Student: What surface does this 91-residue minibinder cover on its target, a DUF2513 domain-containing protein from Pseudomonadota?

The target sequence is: MKRDWELVRKILLKIEALETIKRSVVCAQDIEDYDEENVSYHIYLLEQAGLIEAAVQKHHNTGIRALAYNLTWSGHEFLDVIRDPDIWQQTKEGAKKATGFSLELLRDLAKGLIKKKIEEHTGIQL

The starting binder is: DEEEESEEDEEEVAAFIRPAIRVLIRLAKRGPPDRTIRRTFKRAVRRQARKHRSFFKRNPKFFRRAYRRLMRPLRTLLGPDADDDEDDELQ

Structure prediction before any mutation:
């Protein structure tokens, strides 16, 4: 399965919302419109990347099963720069033009776009 | 008024669920056999249910809903037989 960065963003948002909705974990079936195996795989990848905390069980014939329960500091920082849909869309387009997709590239591009947007709205050069 | 009562009921249910889910997370990270996870987690749920007995006696519908919410992460983690009520005299 390949990485789906829209699914990544959706999982991060769902974990952030846990306290507000009075839930303790994100299960694969809590993510609508995605196959449960695919969601579980992405939760595993996010935990491996250090963006979330999750409990992961690997089953030989049924694949990965996971419960996500917290964002790490790095997870919060990443979500903060990609939360805005317009920033996120432009970030993905920039990454495709440059070298492809990595976590660090997406973060850096999103930060730059946020800086530019703030300058446009305030007239303050950062 | 009805929203205030509903919100208070939601918090009681959440207070029941949170400690049991914390047990599930620890079990999953430690990695005992699936049957041990299932048995130990269900025992933790029963312990928490006893602590909230009066609330659930007055509100049996909320217990059924809360139990389903607890079993969903268990089934997600261990598969469709996770909420089987088999006799667990193994422990």
């Amino acid at each position: 399965m390949k990485r789906d960065w829209e699914l990544v963003r959706k999982i991060l948002l769902k974990i952030e919302a846990l306290e507000t909705i009075k839930r303790s974990v994100v299960c694969a079936q809590d993510i609508e419109d995605y196959d449960e195996e695919n969601v579980s795989y992405h939760i595993y990848l996010l935990e491996q990347a250090g963006l979330i905390e999750a409990a992961v069980q690997k089953h030989h014939n049924t694949g990965i099963r996971a419960l996500a329960y917290n964002l790490t500091w790095s997870g919060h920082e990443f979500l903060d720069v990609i939360r805005d849909p317009d920033i996120w869309q432009q970030t993905k387009e920039g990454a495709k033009k440059a070298t492809g997709f990595s976590l660090e590239l997406l973060r850096d591009l999103a930060k730059g776009l946020i800086k530019k947007k703030i300058e446009e709205h305030t007239g303050i050069q950062l | 008024d009805e929203e205030e009562e509903s919100e208070e009921d939601e918090e009681e249910v959440a207070a029941f669920i949170r400690p049991a889910i914390r047990v599930l997370i620890r079990l999953a990270k430690r990695g005992p056999p699936d049957r041990t996870i299932r048995r130990t987690f269900k025992r933790a749920v029963r312990r928490q249910a006893r602590k909230h007995r009066s609330f659930f006696k007055r509100n049996p519908k909320f217990f059924r809903r809360a139990y389903r919410r607890l079993m969903r992460p268990l089934r997600t983690l261990l598969g469709p037989d996770a909420d089987d009520d088999e006799d667990d005299e193994l422990q």

Tutor: Binder helices 1 and 3 lie across target strands and loops, where Val25, Cys27, Ala55 and Leu67 offer nonpolar surface and Lys22, Arg23 and Asp30 supply charges. Every structure and binding effect here comes from computation rather than experiment.

Student: Is the effect of the binder mutations p.Leu24Ser, p.Arg72Asp and p.Leu78Ile positive, negative, or null?

Tutor: Strongly negative for predicted affinity. Leu24 originally rests against target Leu67, and Arg72 pairs with target Asp30. Serine could weaken that packing and aspartate could repel Asp30, but this candidate cannot be placed reliably. The starting design remains the current lead.

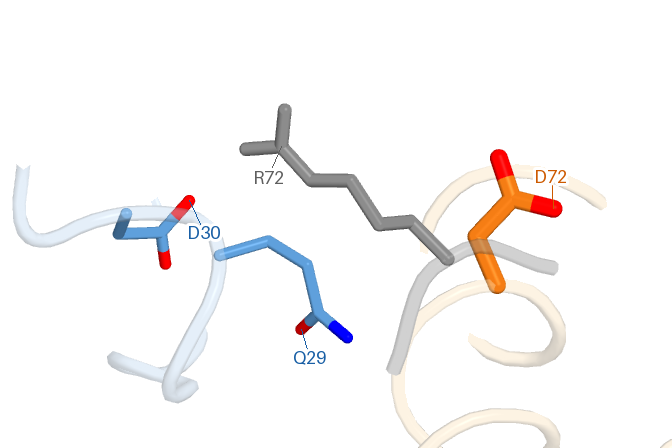
The p.Arg72Asp site, with the old side chain gray, the new one orange, and target Gln29 and Asp30 blue. Dashes in these pictures mark polar contacts in a single prediction; the text goes by what most predictions agree on, which may be fewer bonds.

Student: What's the binding verdict on p.Glu11Ala, p.Arg18Gly and p.Lys29Thr?

Tutor: Unfavorable: much weaker predicted binding. Ala11 loses the salt bridge to target Lys22, while Thr29 loses the hydrogen bond to target Tyr69 and only grazes target Ala55. Position 18 hardly makes contact either way, though glycine may destabilize its helix.

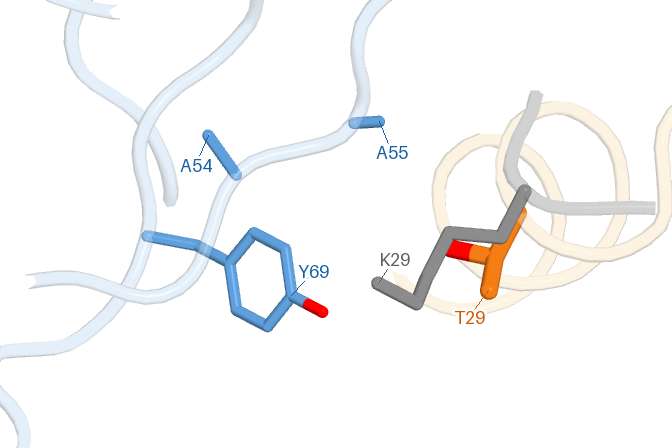
Mutation p.Lys29Thr beside target Ala54, Ala55 and Tyr69.

Student: Verdict on p.Pro73Ile with p.Thr76Ala?

Tutor: Beneficial, as modelled, and both enter the current lead. Ile73 keeps proline's contacts with target Val25 and Leu67 but not Cys27; Ala76 keeps target Cys27 but not Leu67. Contacts don't explain the gain, though removing proline may steady helix 3.

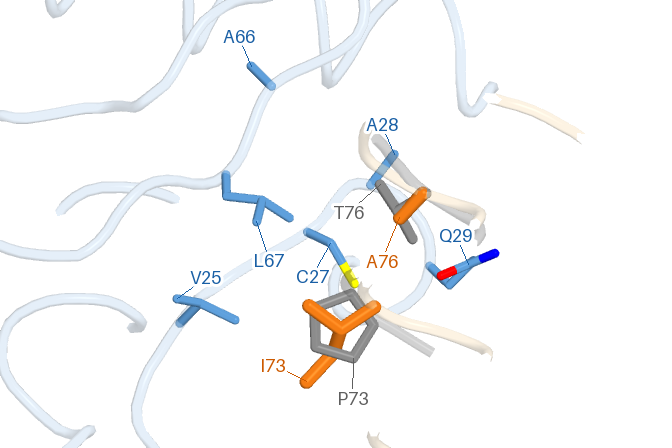
Mutations p.Thr76Ala and p.Pro73Ile near target Val25, Cys27 and Leu67.

Student: How do p.Ala28Gln, p.Arg69Trp and p.Gly79Tyr affect affinity?

Tutor: Very negatively, by prediction, with no dependable bound arrangement. In the current lead, Ala28's backbone bonds to target Gln57, Arg69 pairs with target Asp30, and Gly79 brushes target Arg65. Added bulk or lost charge could be responsible.

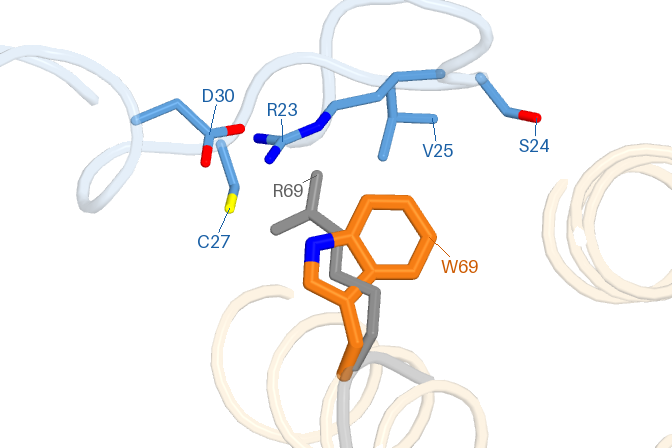
Mutation p.Arg69Trp, overlaid on the earlier design's pose, near target Arg23, Val25 and Asp30.

Student: What's the binding verdict on p.Glu11Asp, p.Ile21Val and p.Arg72Gln?

Tutor: Favorable: stronger predicted binding, so all three carry forward. The shorter Asp11 and Val21 still reach target Lys22 and Ser24, respectively. Gln72 gives up the salt bridge to target Asp30, but binder Arg69 retains its own and gains a hydrogen bond to target Val25's backbone, which may compensate.

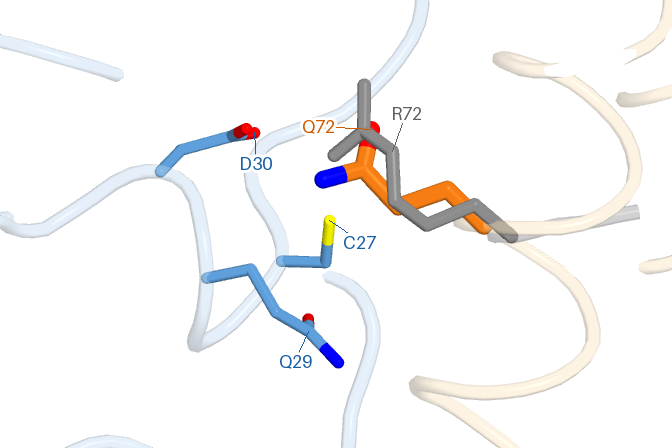
Mutation p.Arg72Gln beside target Cys27, Gln29 and Asp30.

Student: Verdict on p.Arg69Met, p.Ile73Val and p.Leu78Thr?

Tutor: Highly detrimental in the prediction. Met69 loses arginine's polar bonds to target Val25 and Asp30, a plausible cause. Val73 still meets target Val25 and Leu67, and position 78 makes only glancing contact before and after.

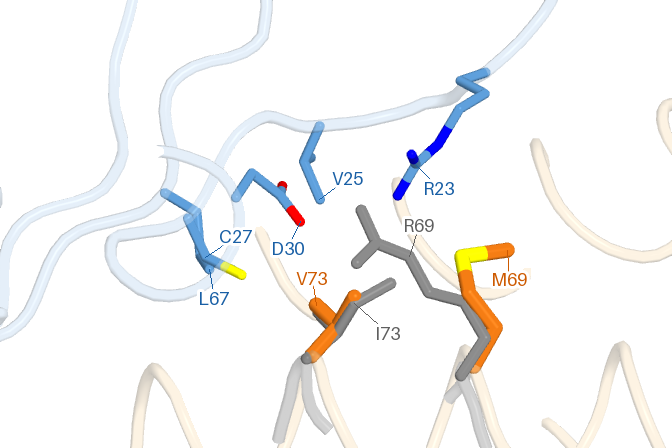
Mutations p.Arg69Met and p.Ile73Val near target Val25, Asp30 and Leu67.

Student: Is the effect of p.Glu7Ala with p.Ile73Ala positive, negative, or null?

Tutor: Negative, with a large computed loss. Ala73 keeps target Leu67 but no longer reaches target Val25, probably leaving that nonpolar patch underfilled. Ala7 also drops a faint contact with target Lys22.

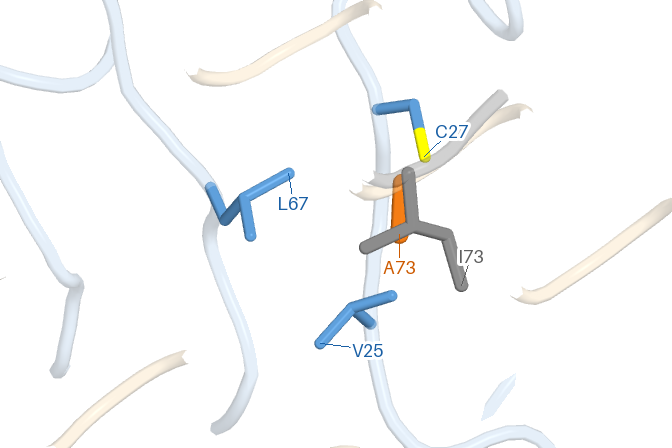
Mutation p.Ile73Ala beside target Val25, Cys27 and Leu67.

Student: What's the binding verdict on p.Val21Ile, p.Ala28Val and p.Gln72Arg?

Tutor: Unfavorable: far weaker modelled binding. Ile21 adds contact with target Val25, and Val28 presses against target Ala55 and Gln57, but Arg72 regains no salt bridge. Meanwhile, binder Ile73 and Ala76 lose target Leu67 and Cys27, respectively. Extra bulk on helix 1 may unseat helix 3.

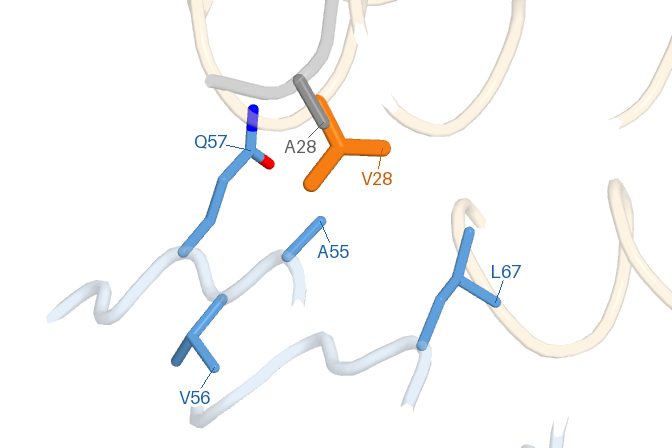
Mutation p.Ala28Val near target Ala55, Val56 and Gln57.

Student: Verdict on p.Glu7Arg, p.Ala14Leu and p.Lys29Met?

Tutor: Predicted to be very detrimental. Position 7 still skims target Lys22, and Leu14 gains packing against target Lys22 and Arg23. However, methionine lacks lysine's amino group, and the hydrogen bonds to target Tyr69 and Ala54's backbone disappear, perhaps outweighing that gain.

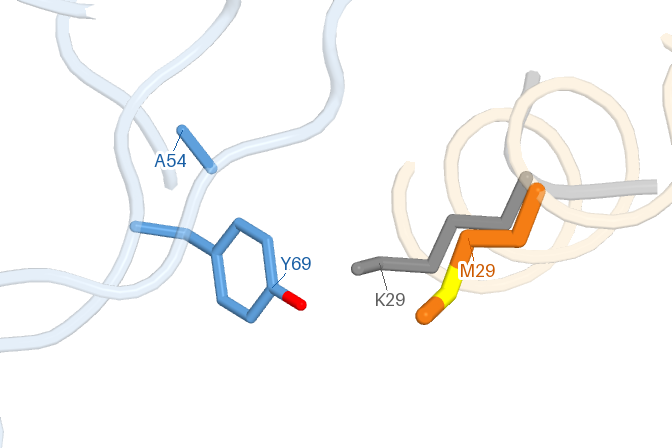
Mutation p.Lys29Met beside target Ala54 and Tyr69.

Student: What effect do p.Ile17Gln and p.Asp34Glu have on affinity?

Tutor: A positive predicted effect, making this candidate the current lead. Position 17 loses a slight touch on target Ser24. Position 34 goes from grazing target Gln57 and His59 to grazing only His59. These marginal contacts don't explain the improvement.

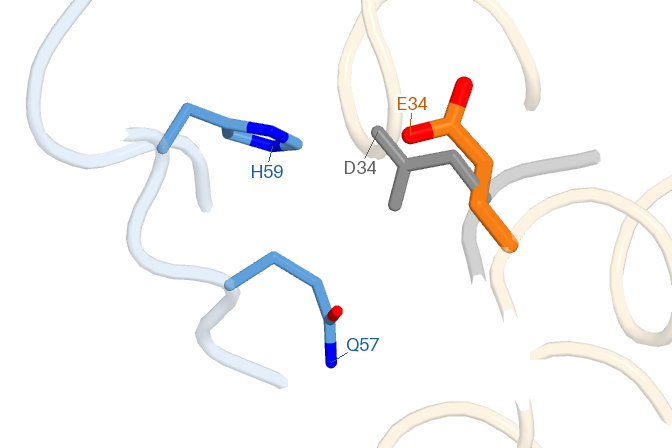
Mutation p.Asp34Glu near target Gln57 and His59.

Student: What's the binding verdict on p.Glu7Arg with p.Glu10Gln?

Tutor: Indifferent: no real change is predicted, and neither is kept. In the current lead, Glu7 forms a salt bridge and a backbone hydrogen bond with target Lys22, and Glu10 leans against it. Arg7 lets go and Gln10 scarcely reaches. Binder Asp11 may be partner enough for that lysine.

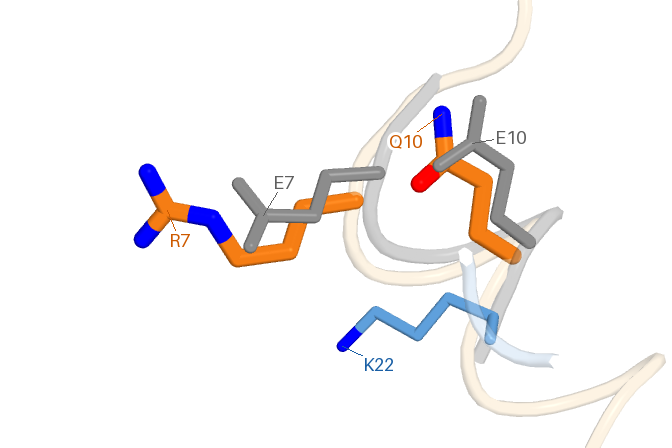
Mutations p.Glu7Arg and p.Glu10Gln with target Lys22.

Student: Verdict on p.Ala28Met with p.Glu34Phe?

Tutor: Detrimental, as computed. Met28 keeps the backbone bond to target Gln57 and adds packing along target Ala55 through Gln57, while Phe34 settles against target His59. Yet binder Lys29 loses its bond to target Ala54, and Ile73 loses target Cys27. Larger side chains may again disturb the fit.

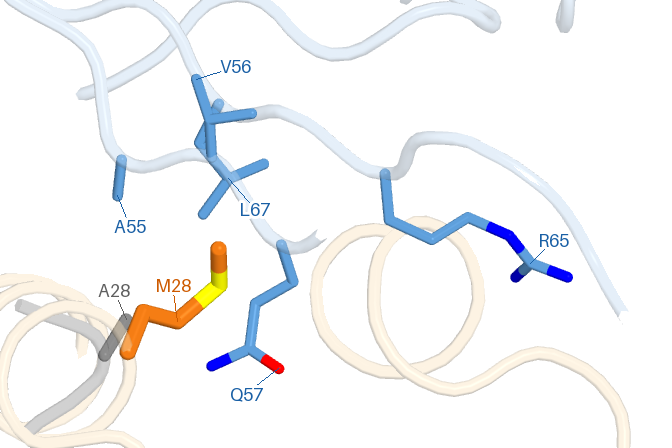
Mutation p.Ala28Met beside target Ala55, Val56 and Gln57.

Student: Is the effect of p.Glu4Asp, p.Asp9Glu and p.Ala49Val positive, negative, or null?

Tutor: Null, by prediction, so the current lead stands. These are mild substitutions at positions with no persistent target contact before or after.

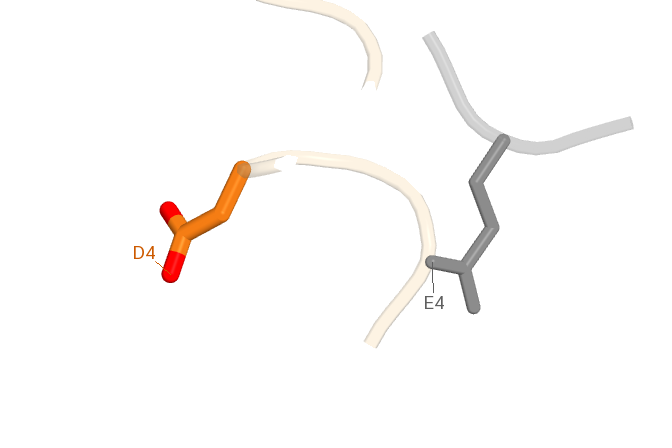
Mutation p.Glu4Asp, with the old binder overlaid on the new pose and no target residue near enough to draw.

Student: What's the binding verdict on p.Glu34Gln with p.Leu78Tyr?

Tutor: Indifferent: expected binding is about the same, and neither carries forward. Position 34 still brushes target His59. Tyr78 keeps leucine's contact with target Gln57 and adds His59, but covering more of this area brings no evident benefit.

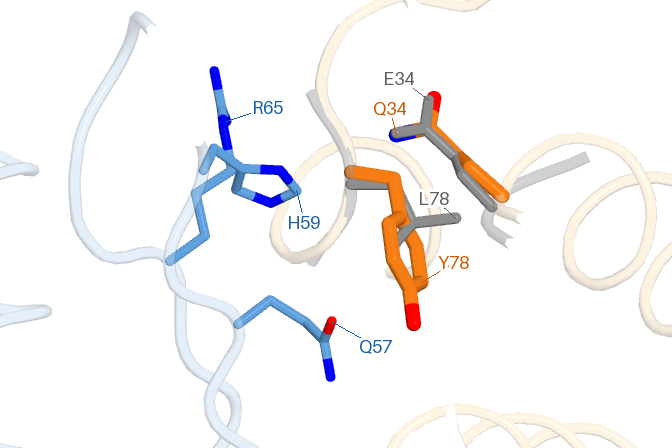
Mutations p.Leu78Tyr and p.Glu34Gln near target Gln57, His59 and Arg65.

Student: Verdict on p.Lys29Val with p.Ala76Tyr?

Tutor: Severely detrimental in the model. Where Ala76 meets only target Cys27, Tyr76 spreads widely and hydrogen-bonds to target Ser40 and Ala66's backbone. Val29 touches target Ala55 but gives up target Ala54 and Tyr69. Either that loss or crowding by tyrosine could outweigh the new contacts.

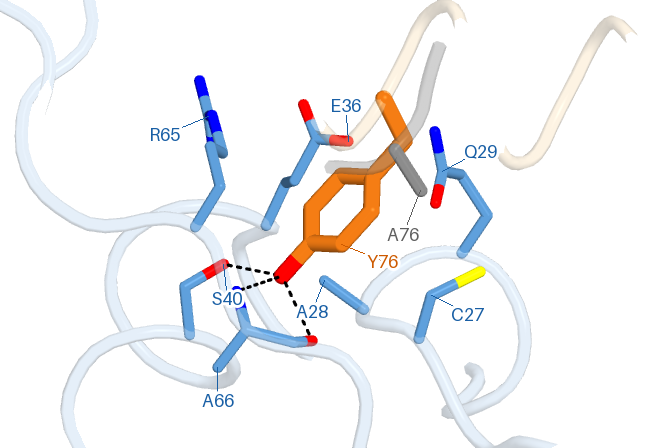
Mutation p.Ala76Tyr among target Cys27, Glu36, Ser40 and Ala66.

Student: How do p.Glu7Trp, p.Ala76Asp and p.Leu77Ser affect affinity?

Tutor: The predicted effect is strongly negative. Trp7 leaves target Lys22, and Asp76, still against target Cys27, brings negative charge near target Glu36. Ser77 retains target Leu67 but loses leucine's contacts with target Ala55, Gln57 and His59. Repulsion and lost packing may both contribute.

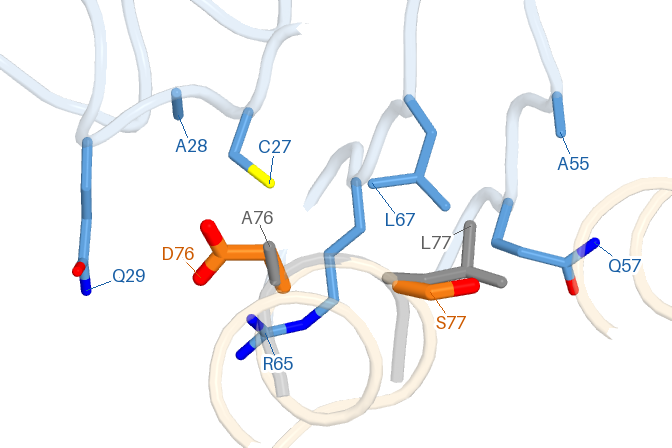
Mutations p.Ala76Asp and p.Leu77Ser near target Cys27, Ala55, Gln57 and Leu67.

Student: What's the binding verdict on p.Asp11Trp with p.Ala76Leu?

Tutor: Unfavorable: much weaker computed binding. Trp11 lies against target Lys22, but the salt bridges from binder positions 7 and 11 both vanish. Leu76 keeps target Cys27 and adds a backbone bond to target Arg65, while binder Lys29 loses target Ala54 and Tyr69. Lost charge pairing and added bulk are both plausible causes.

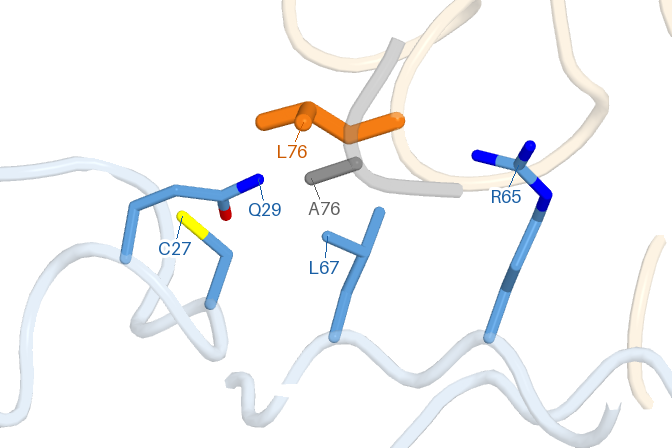
Mutation p.Ala76Leu beside target Cys27, Arg65 and Leu67.

Student: Which design comes out best overall?

Tutor: The one carrying p.Glu11Asp, p.Ile17Gln, p.Ile21Val, p.Asp34Glu, p.Arg72Gln, p.Pro73Ile and p.Thr76Ala. It is predicted to bind far better than the start, with a confidently modelled interface.

Its sequence is: DEEEESEEDEDEVAAFQRPAVRVLIRLAKRGPPERTIRRTFKRAVRRQARKHRSFFKRNPKFFRRAYRRLMQILRALLGPDADDDEDDELQ

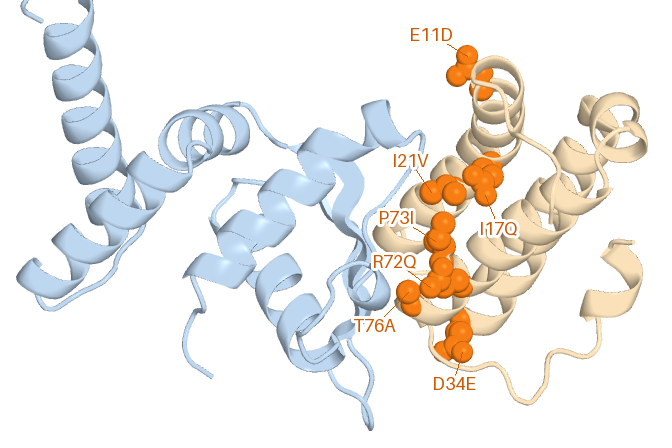
The whole final complex, with the target pale blue, the binder pale orange, and side chains that differ from the start as orange spheres.

Student: So what does this target want from a binder?

Tutor: The predictions favor a closely fitted nonpolar center: binder Ile73 on target Val25, Cys27 and Leu67, and binder Leu77 on target Ala55, Gln57 and Leu67. Binder Val21 and Ile25 extend the packing to target Ser24 and Tyr69.

Around that center, they favor an acid at binder position 11 for target Lys22, lysine at 29 for target Tyr69 and Ala54's backbone, and arginine at 69 for target Asp30 and Val25's backbone. At binder positions 28 and 76, they prefer alanine.

They disfavor removing those charged partners, shrinking Ile73 or Leu77, placing an acid near target Glu36, and enlarging either alanine, even when that adds contacts. Because every candidate combines mutations, each single-position preference remains an inference.